The target was a DUF4913 domain-containing protein from Corynebacterium, and the sequence used may represent only one of its domains.

Target sequence: MEPMIHQSVSDFVKQTIATAIGDTVLEAVNAKLEDPDFSDEFEMIVGSEIEKLTTITTAPEPQFKSVVEFVDRFIRPMYATTRSGQDRVNWSRKWYTHPEAVTRLNALWRTYEHLRSRDEDGFLEEFLRVHADYHMRQIMSEDGVFAQCSARDTASVPLPAEPAHSPTPTQ

Starting binder, a 70-residue helical minibinder: SDELERAYNRFEFSLNRFRDDPDSDEAREDLSEAFEALLFARLKNGYSAEDVFLLMASFRAELEEILRNR

Structure prediction before any mutation:
């Protein structure tokens, strides 16, 4: 019962997102079916999407199976500090609760695996220089998301917003 | 996986206790810990960053609704 309930809630969220995407695609397809020049464009779009899926399924197995493993086995050792004391490092022990950090670190993990699959012997210089150093400097900078997190983790706060004003409709 | 199932069940249990008494410091702390564990378990088990970001947004919205209606 519990595994089925847990899976059902996760599946509901995924199905809701997939339905929204599918409905948008279906509406676009129906609009295109009324276009007399659509046939060639449709076949090209479908072929492109199939090629993307086939390429994904033939990719080499990842070296790290999750962003968590990537962070623990690659990022944390690679950007290790020689400073003593954890309160001198702009890093969060709970990095996974910070949306910016999760997004950047996940992007780095996917880029790592992509570049490695194309050039296993030579990818690392480009990865470090072009991608990893940029994002790690962003999140570990003195004004970055982890600047106040070393001694005690401080939650990320969304940028402020005001409720949108509802203008009077123009007739 | 068993880790995902345990994290979800802990989170759901903690959320319901928070809903019943949103001013309880114990309920708030338990919910925070359960949600952090759920985020970690999802990322460890290959959920996309986009799915996890949407979960964080949904959780914030749910908390705001519960607190608004107490």
């Amino acid at each position: 019962m519990e595994p089925m309930i847990h899976q059902s809630v996760s599946d509901f969220v995924k199905q809701t997102i997939a339905t929204a995407i599918g409905d948008t695609v279906l509406e676009a397809v129906n609009a295109k079916l009324e276009d007399p020049d659509f046939s060639d464009e449709f076949e090209m779009i479908v072929g492109s999407e199939i090629e993307k899926l086939t390429t994904i399924t033939t990719a080499p197995e990842p070296q790290f199976k999750s962003v968590v493993e990537f962070v623990d086995r690659f990022i944390r050792p690679m950007y290790a500090t020689t400073r003593s004391g954890q309160d001198r490092v702009n890093w969060s022990r709970k990095w996974y609760t910070h949306p910016e950090a999760v997004t950047r670190l996940n992007a780095l993990w996917r880029t790592y695996e992509h570049l490695r699959s194309r050039d296993e012997d030579g990818f690392l210089e480009e990865f470090l220089r072009v991608h990893a150093d940029y994002h790690m400097r962003q999140i570990m900078s003195e004004d970055g998301v982890f600047a106040q997190c070393s001694a005690r983790d401080t939650a990320s706060v969304p940028l402020p917003a005001e409720p949108a004003h509802s203008p009077t409709p123009t007739q | 996986s068993d880790e995902l199932e345990r994290a979800y069940n802990r989170f759901e249990f903690s959320l319901n206790r928070f809903r019943d008494d949103p001013d309880s410091d114990e309920a708030r702390e338990d919910l925070s810990e359960a949600f952090e564990a759920l985020l970690f378990a999802r990322l460890k088990n290959g959920y996309s960053a986009e799915d996890v970001f949407l979960l964080m947004a949904s959780f914030r919205a749910e908390l705001e609704e519960i607190l608004r209606n107490r």

The site on the target comprised helical residues V67, V68, D72, W95, Y96, T97, P99, V102, T103 and N106, with loop residues S66, K94, H98, S156, V157 and P158. All structures and binding effects below were computed, and none is an experimental measurement. The starting binder, which could not be placed on the target with confidence, served as the first lead.

In trial 1, L39K/F40Y was predicted to diminish binding. It added a charge and a hydroxyl at neighbouring hydrophobic positions in the binder's helix 2. Neither design had a reliable pose, so contacts could not explain the result.

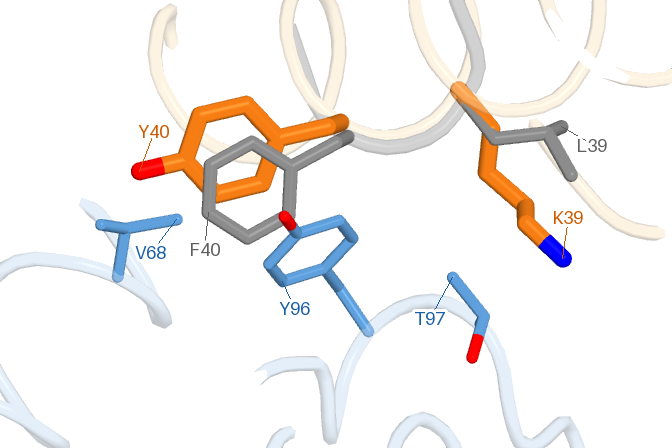
L39K/F40Y near target V68, Y96 and T97, with the old binder overlaid on the new pose, old side chains in gray, new ones in orange and target residues in blue. Throughout, dashed lines are the polar contacts of just the one model drawn; the discussion ignores those that don't recur across predictions.

Trial 2, E5G/F40E/G46H, gave a poorer predicted binder. Glycine in helix 1 may have weakened the helix, glutamate replaced an aromatic ring, and a loop lost its flexible glycine. The pose remained uncertain.

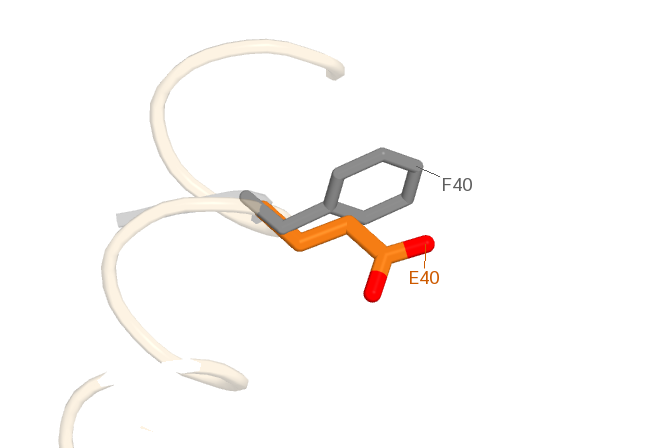
F40E, with the old binder overlaid on the new pose and no target residue close enough to draw.

E12R/L54N, in trial 3, left predicted binding about the same. Reversing a charge in helix 1 and making a helix 3 position polar produced no dependable placement, and the pair was dropped.

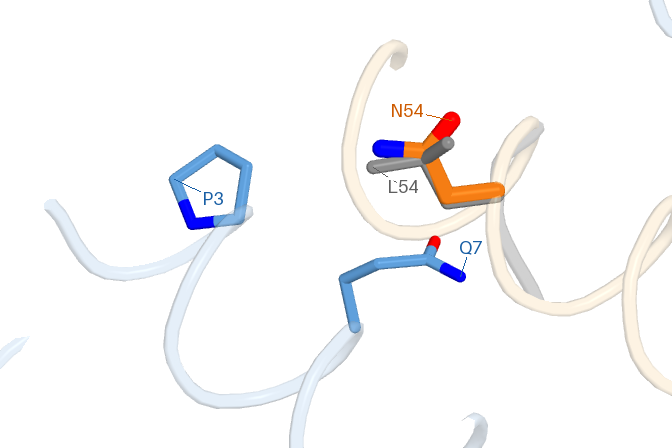
L54N near target P3 and Q7, with the old binder overlaid on the new pose.

In trial 4, E5R/Y8L/F40D was a predicted loss. It removed two aromatic rings and again put an acid at binder position 40, but without a settled interface no single substitution could be blamed.

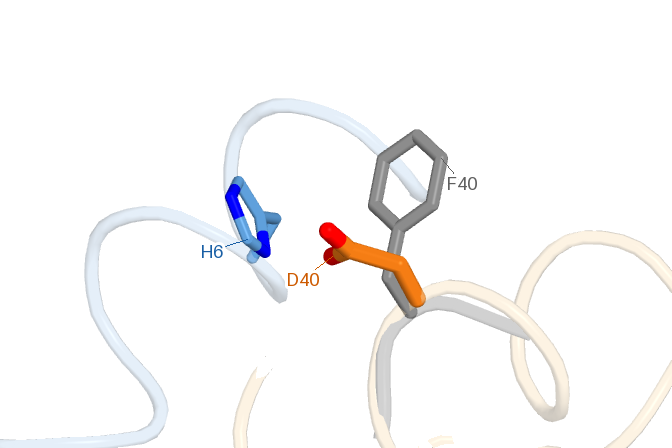
F40D near target H6, with the old binder overlaid on the new pose.

Trial 5 tested F40W alone, which was predicted to diminish binding. A larger aromatic ring therefore did not help the starting binder, whose placement was still unresolved.

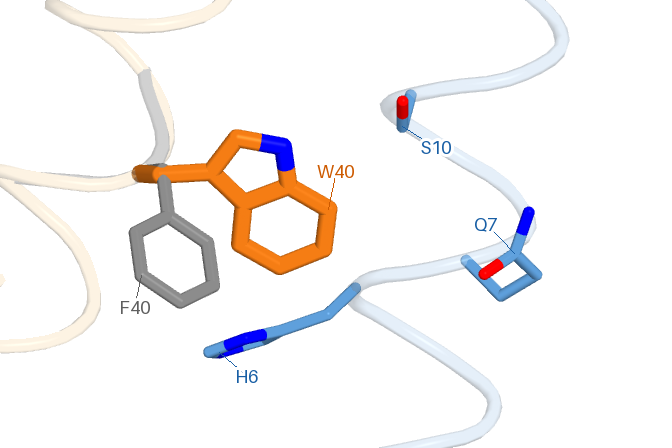
F40W near target H6, Q7 and S10, with the old binder overlaid on the new pose.

In trial 6, L15F/F59Y gave a better predicted binder and became the current lead. The binder now had a defined pose, with its F40 against target V68 and Y96. Neither new residue, in helices 1 and 3, touched the target consistently, so the pair may have acted through the binder's own packing.

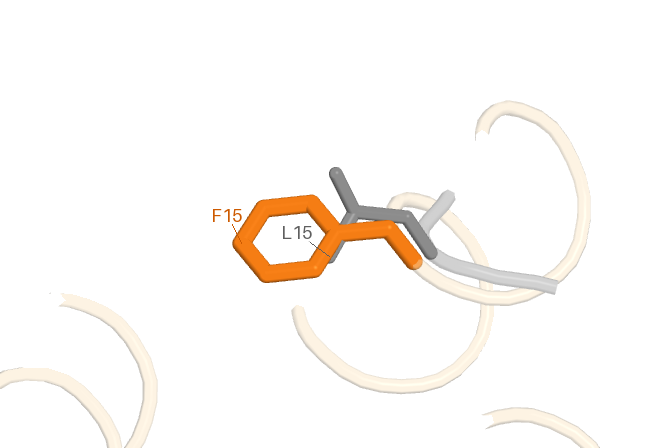
L15F, with no target residue close enough to draw.

Y8R/F40Y/Y47V, in trial 7, was predicted to boost binding and was carried forward. The pose shifted, but binder Y40 lay against target V68 and Y96 as phenylalanine had, preserving a ring suited to these valine and tyrosine side chains. Binder positions 8 and 47 made no lasting contact before or after. F40Y had also been part of the loss in trial 1, and its own contribution remained unknown.

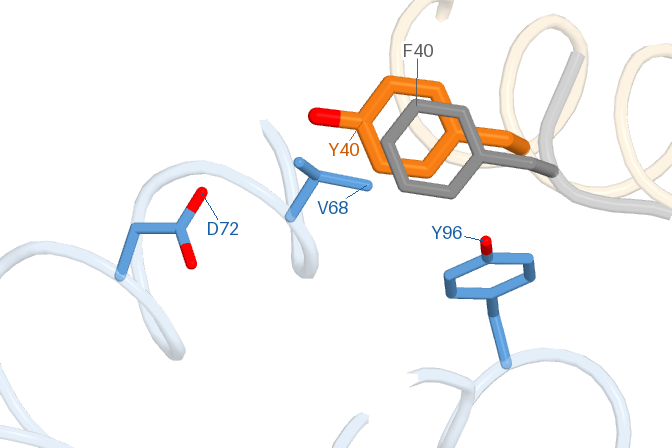
F40Y with target V68, D72 and Y96.

In trial 8, L38Y made little predicted difference and was not kept. Neither leucine nor tyrosine at this helix 2 position engaged the target steadily.

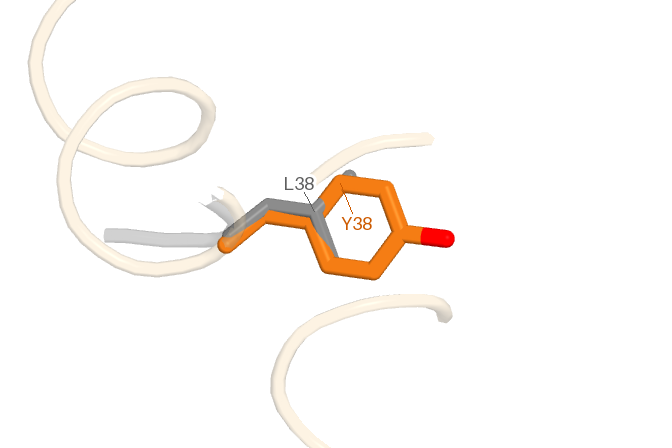
L38Y, with no target residue close enough to draw.

Trial 9, F11L/L39E/R60Y, was a large predicted loss. In the current lead, binder L39 rested on target T97 and binder R60 on target P158, while F11 had no regular contact. The variant could no longer be placed reliably. A charge replacing the interface leucine was one plausible cause, though losing the flexible arginine or altering the fold could also have mattered.

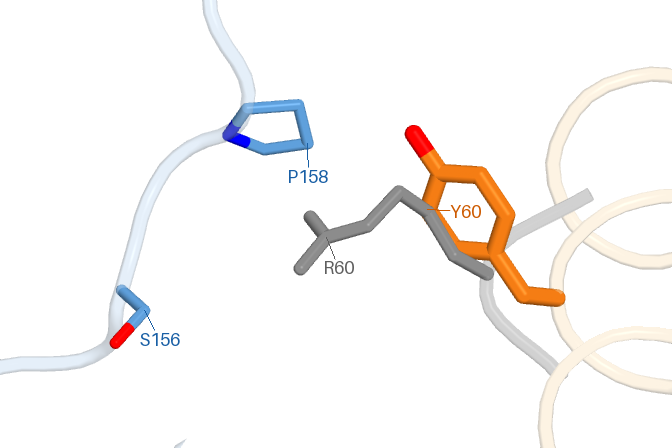
R60Y with target S156 and P158, the variant overlaid on the earlier design's pose.

In trial 10, F11M/Y40S/F53M gave a much poorer predicted binder, with no dependable pose. Binder Y40 had covered target V68 and Y96, and binder F53 had met target P99. Serine was probably too small and polar to replace the tyrosine. Binder F11, though outside the interface, changed in both this and the preceding trial and could have contributed.

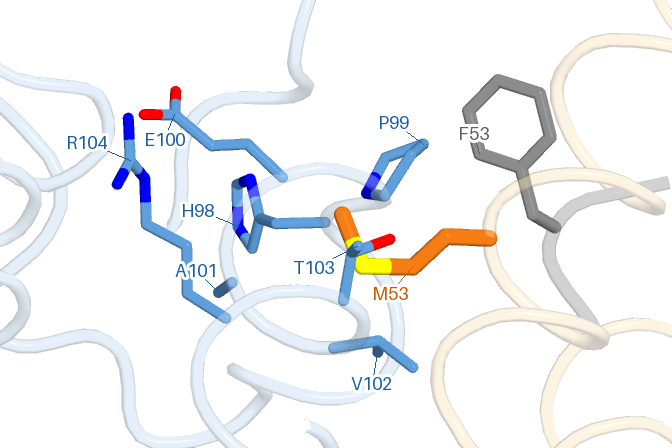
F53M with target H98, P99, V102 and T103, the variant overlaid on the earlier design's pose.

L55F, in trial 11, was a predicted gain and joined the current lead. This helix 3 position had no persistent target contact in either form, but the pose shifted and binder L39 reached target Y96 as well as T97. The larger ring may have adjusted the binder's helices so that an existing interface residue fitted better.

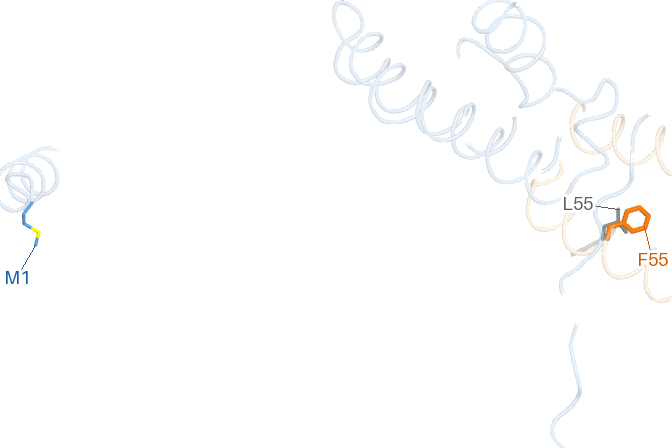
L55F near target M1.

In trial 12, L43F/A49P/R60M was predicted to diminish binding sharply. Binder L43 had nestled among target V67, W95, Y96 and V102, with binder A49 against target N106 and binder R60 against target P158. The variant had no reliable pose. Phenylalanine may have crowded the leucine's pocket, and proline may have disturbed helix 3, but neither was separated from the loss of arginine.

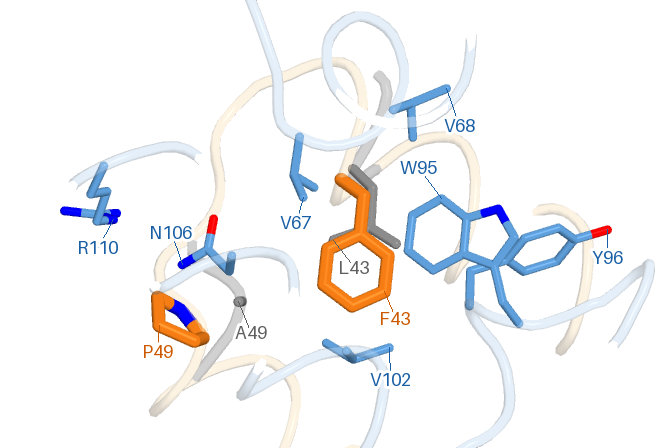
L43F and A49P with target V67, V68, W95, Y96, V102, N106 and R110.

Trial 13, D51S, left predicted binding essentially unchanged and was set aside. Neither residue held a target contact, and this helix 3 charge appeared dispensable.

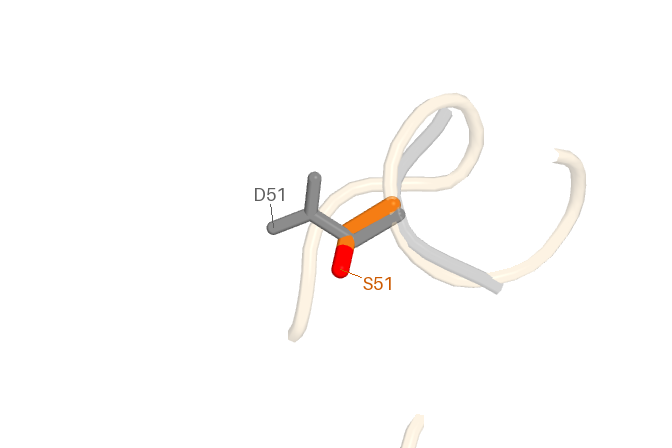
D51S, with no target residue close enough to draw.

L31V, in trial 14, was likewise neutral for predicted binding and was not retained. It shortened a hydrophobic side chain in helix 2 that stayed outside the interface.

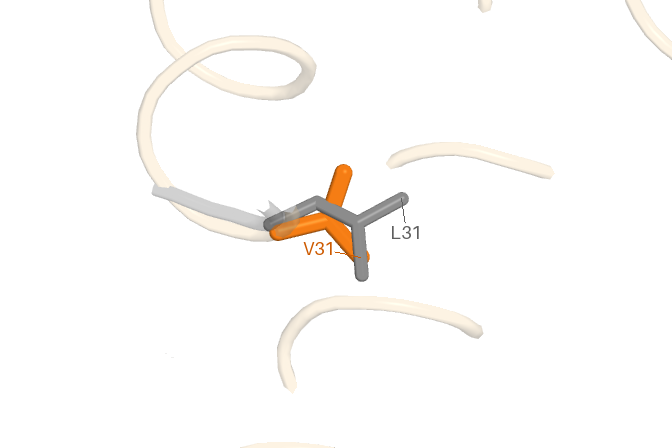
L31V, with the old binder overlaid on the new pose and no target residue close enough to draw.

In trial 15, E12R/L38Y was a predicted loss. Neither position made a steady target contact before or after, so the interface offered no explanation. L38Y alone had been neutral, which suggested E12R or the combination as the cause, although that test had used an earlier lead.

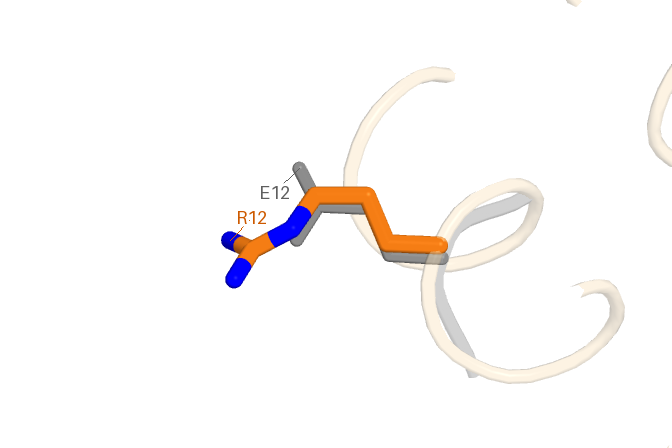
E12R, with no target residue close enough to draw.

Trial 16, L39V/L43Q/F53V, gave a far poorer predicted binder in a different pose. Binder position 39 left target Y96 and T97 for target F38 and F42. Binder Q43 only grazed target D35, whereas leucine had filled the V67, W95, Y96 and V102 pocket, and binder position 53 lost target P99. A polar amide was probably ill suited to that hydrophobic pocket, and shortening L39 may have added to the cost.

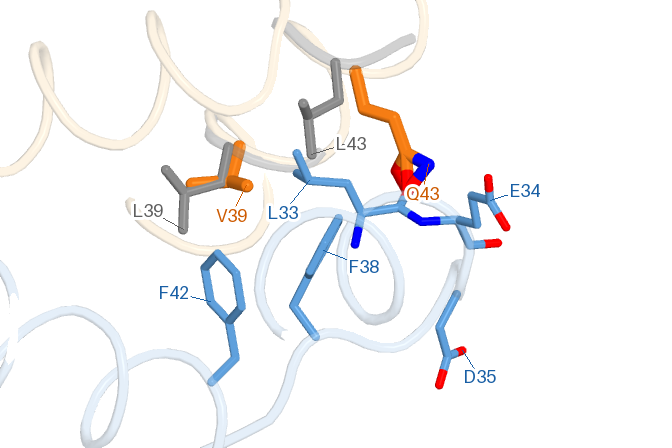
L43Q and L39V near target L33, E34, D35, F38 and F42, with the old binder overlaid on the new pose.

In trial 17, E5M/F35Y/F53V was predicted to boost binding and became the current lead. Binder V53 touched target P99 and V102, where phenylalanine had met only P99, so the compact side chain may have seated helix 3 more closely. Binder positions 5 and 35 had no sustained contact in either design, but indirect effects could not be excluded. F53V was thus compatible with the site, pointing to the leucine substitutions as the likelier problem in trial 16.

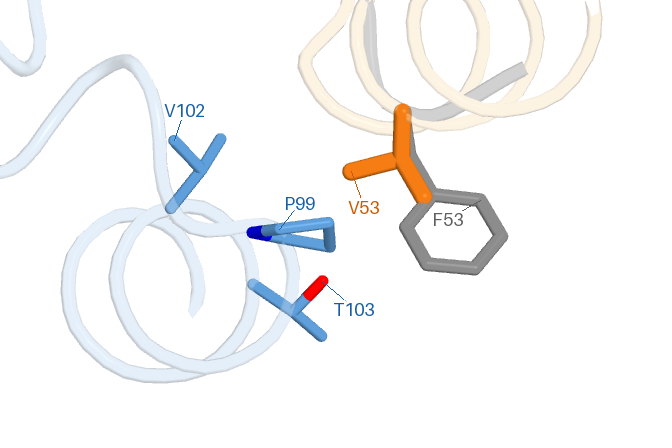
F53V with target P99, V102 and T103.

The best design overall carried E5M/Y8R/L15F/F35Y/F40Y/Y47V/F53V/L55F/F59Y. It was a far better predicted binder than the start, with a confidently modelled interface.

Final sequence: SDELMRARNRFEFSFNRFRDDPDSDEAREDLSEAYEALLYARLKNGVSAEDVVLFMASYRAELEEILRNR

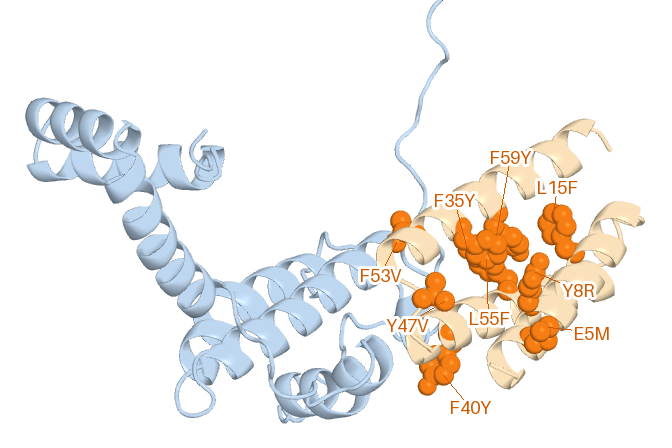
The final complex, with the target in pale blue, the binder in pale orange and side chains that differ from the start as orange spheres.

The predictions favored a mostly hydrophobic face formed by binder helices 2 and 3. On helix 2, they favored leucine at 43 for the target's V67, W95, Y96 and V102 pocket, leucine at 39 against target Y96 and T97, and an aromatic ring, here tyrosine, at 40 over target V68 and Y96. Binder E36 lay against target T97 and formed a salt bridge with target K94, while binder K44 leaned on target V68. On helix 3, the favored design placed a small A49 against target N106, a compact V53 against P99 and V102, a flexible M56 across T97, P99 and V102, and a long R60 against P158. Binder E36, K44 and M56 were never varied.

The predictions disfavored variants with charged or shorter residues at binder position 39, acidic or small polar residues at 40, polar or bulkier residues at 43, proline at 49, or a replacement for R60, although each was tested only alongside other substitutions. They also favored aromatic residues outside the interface, F55 alone and F15 with Y59, probably because these supported the helices that met the target.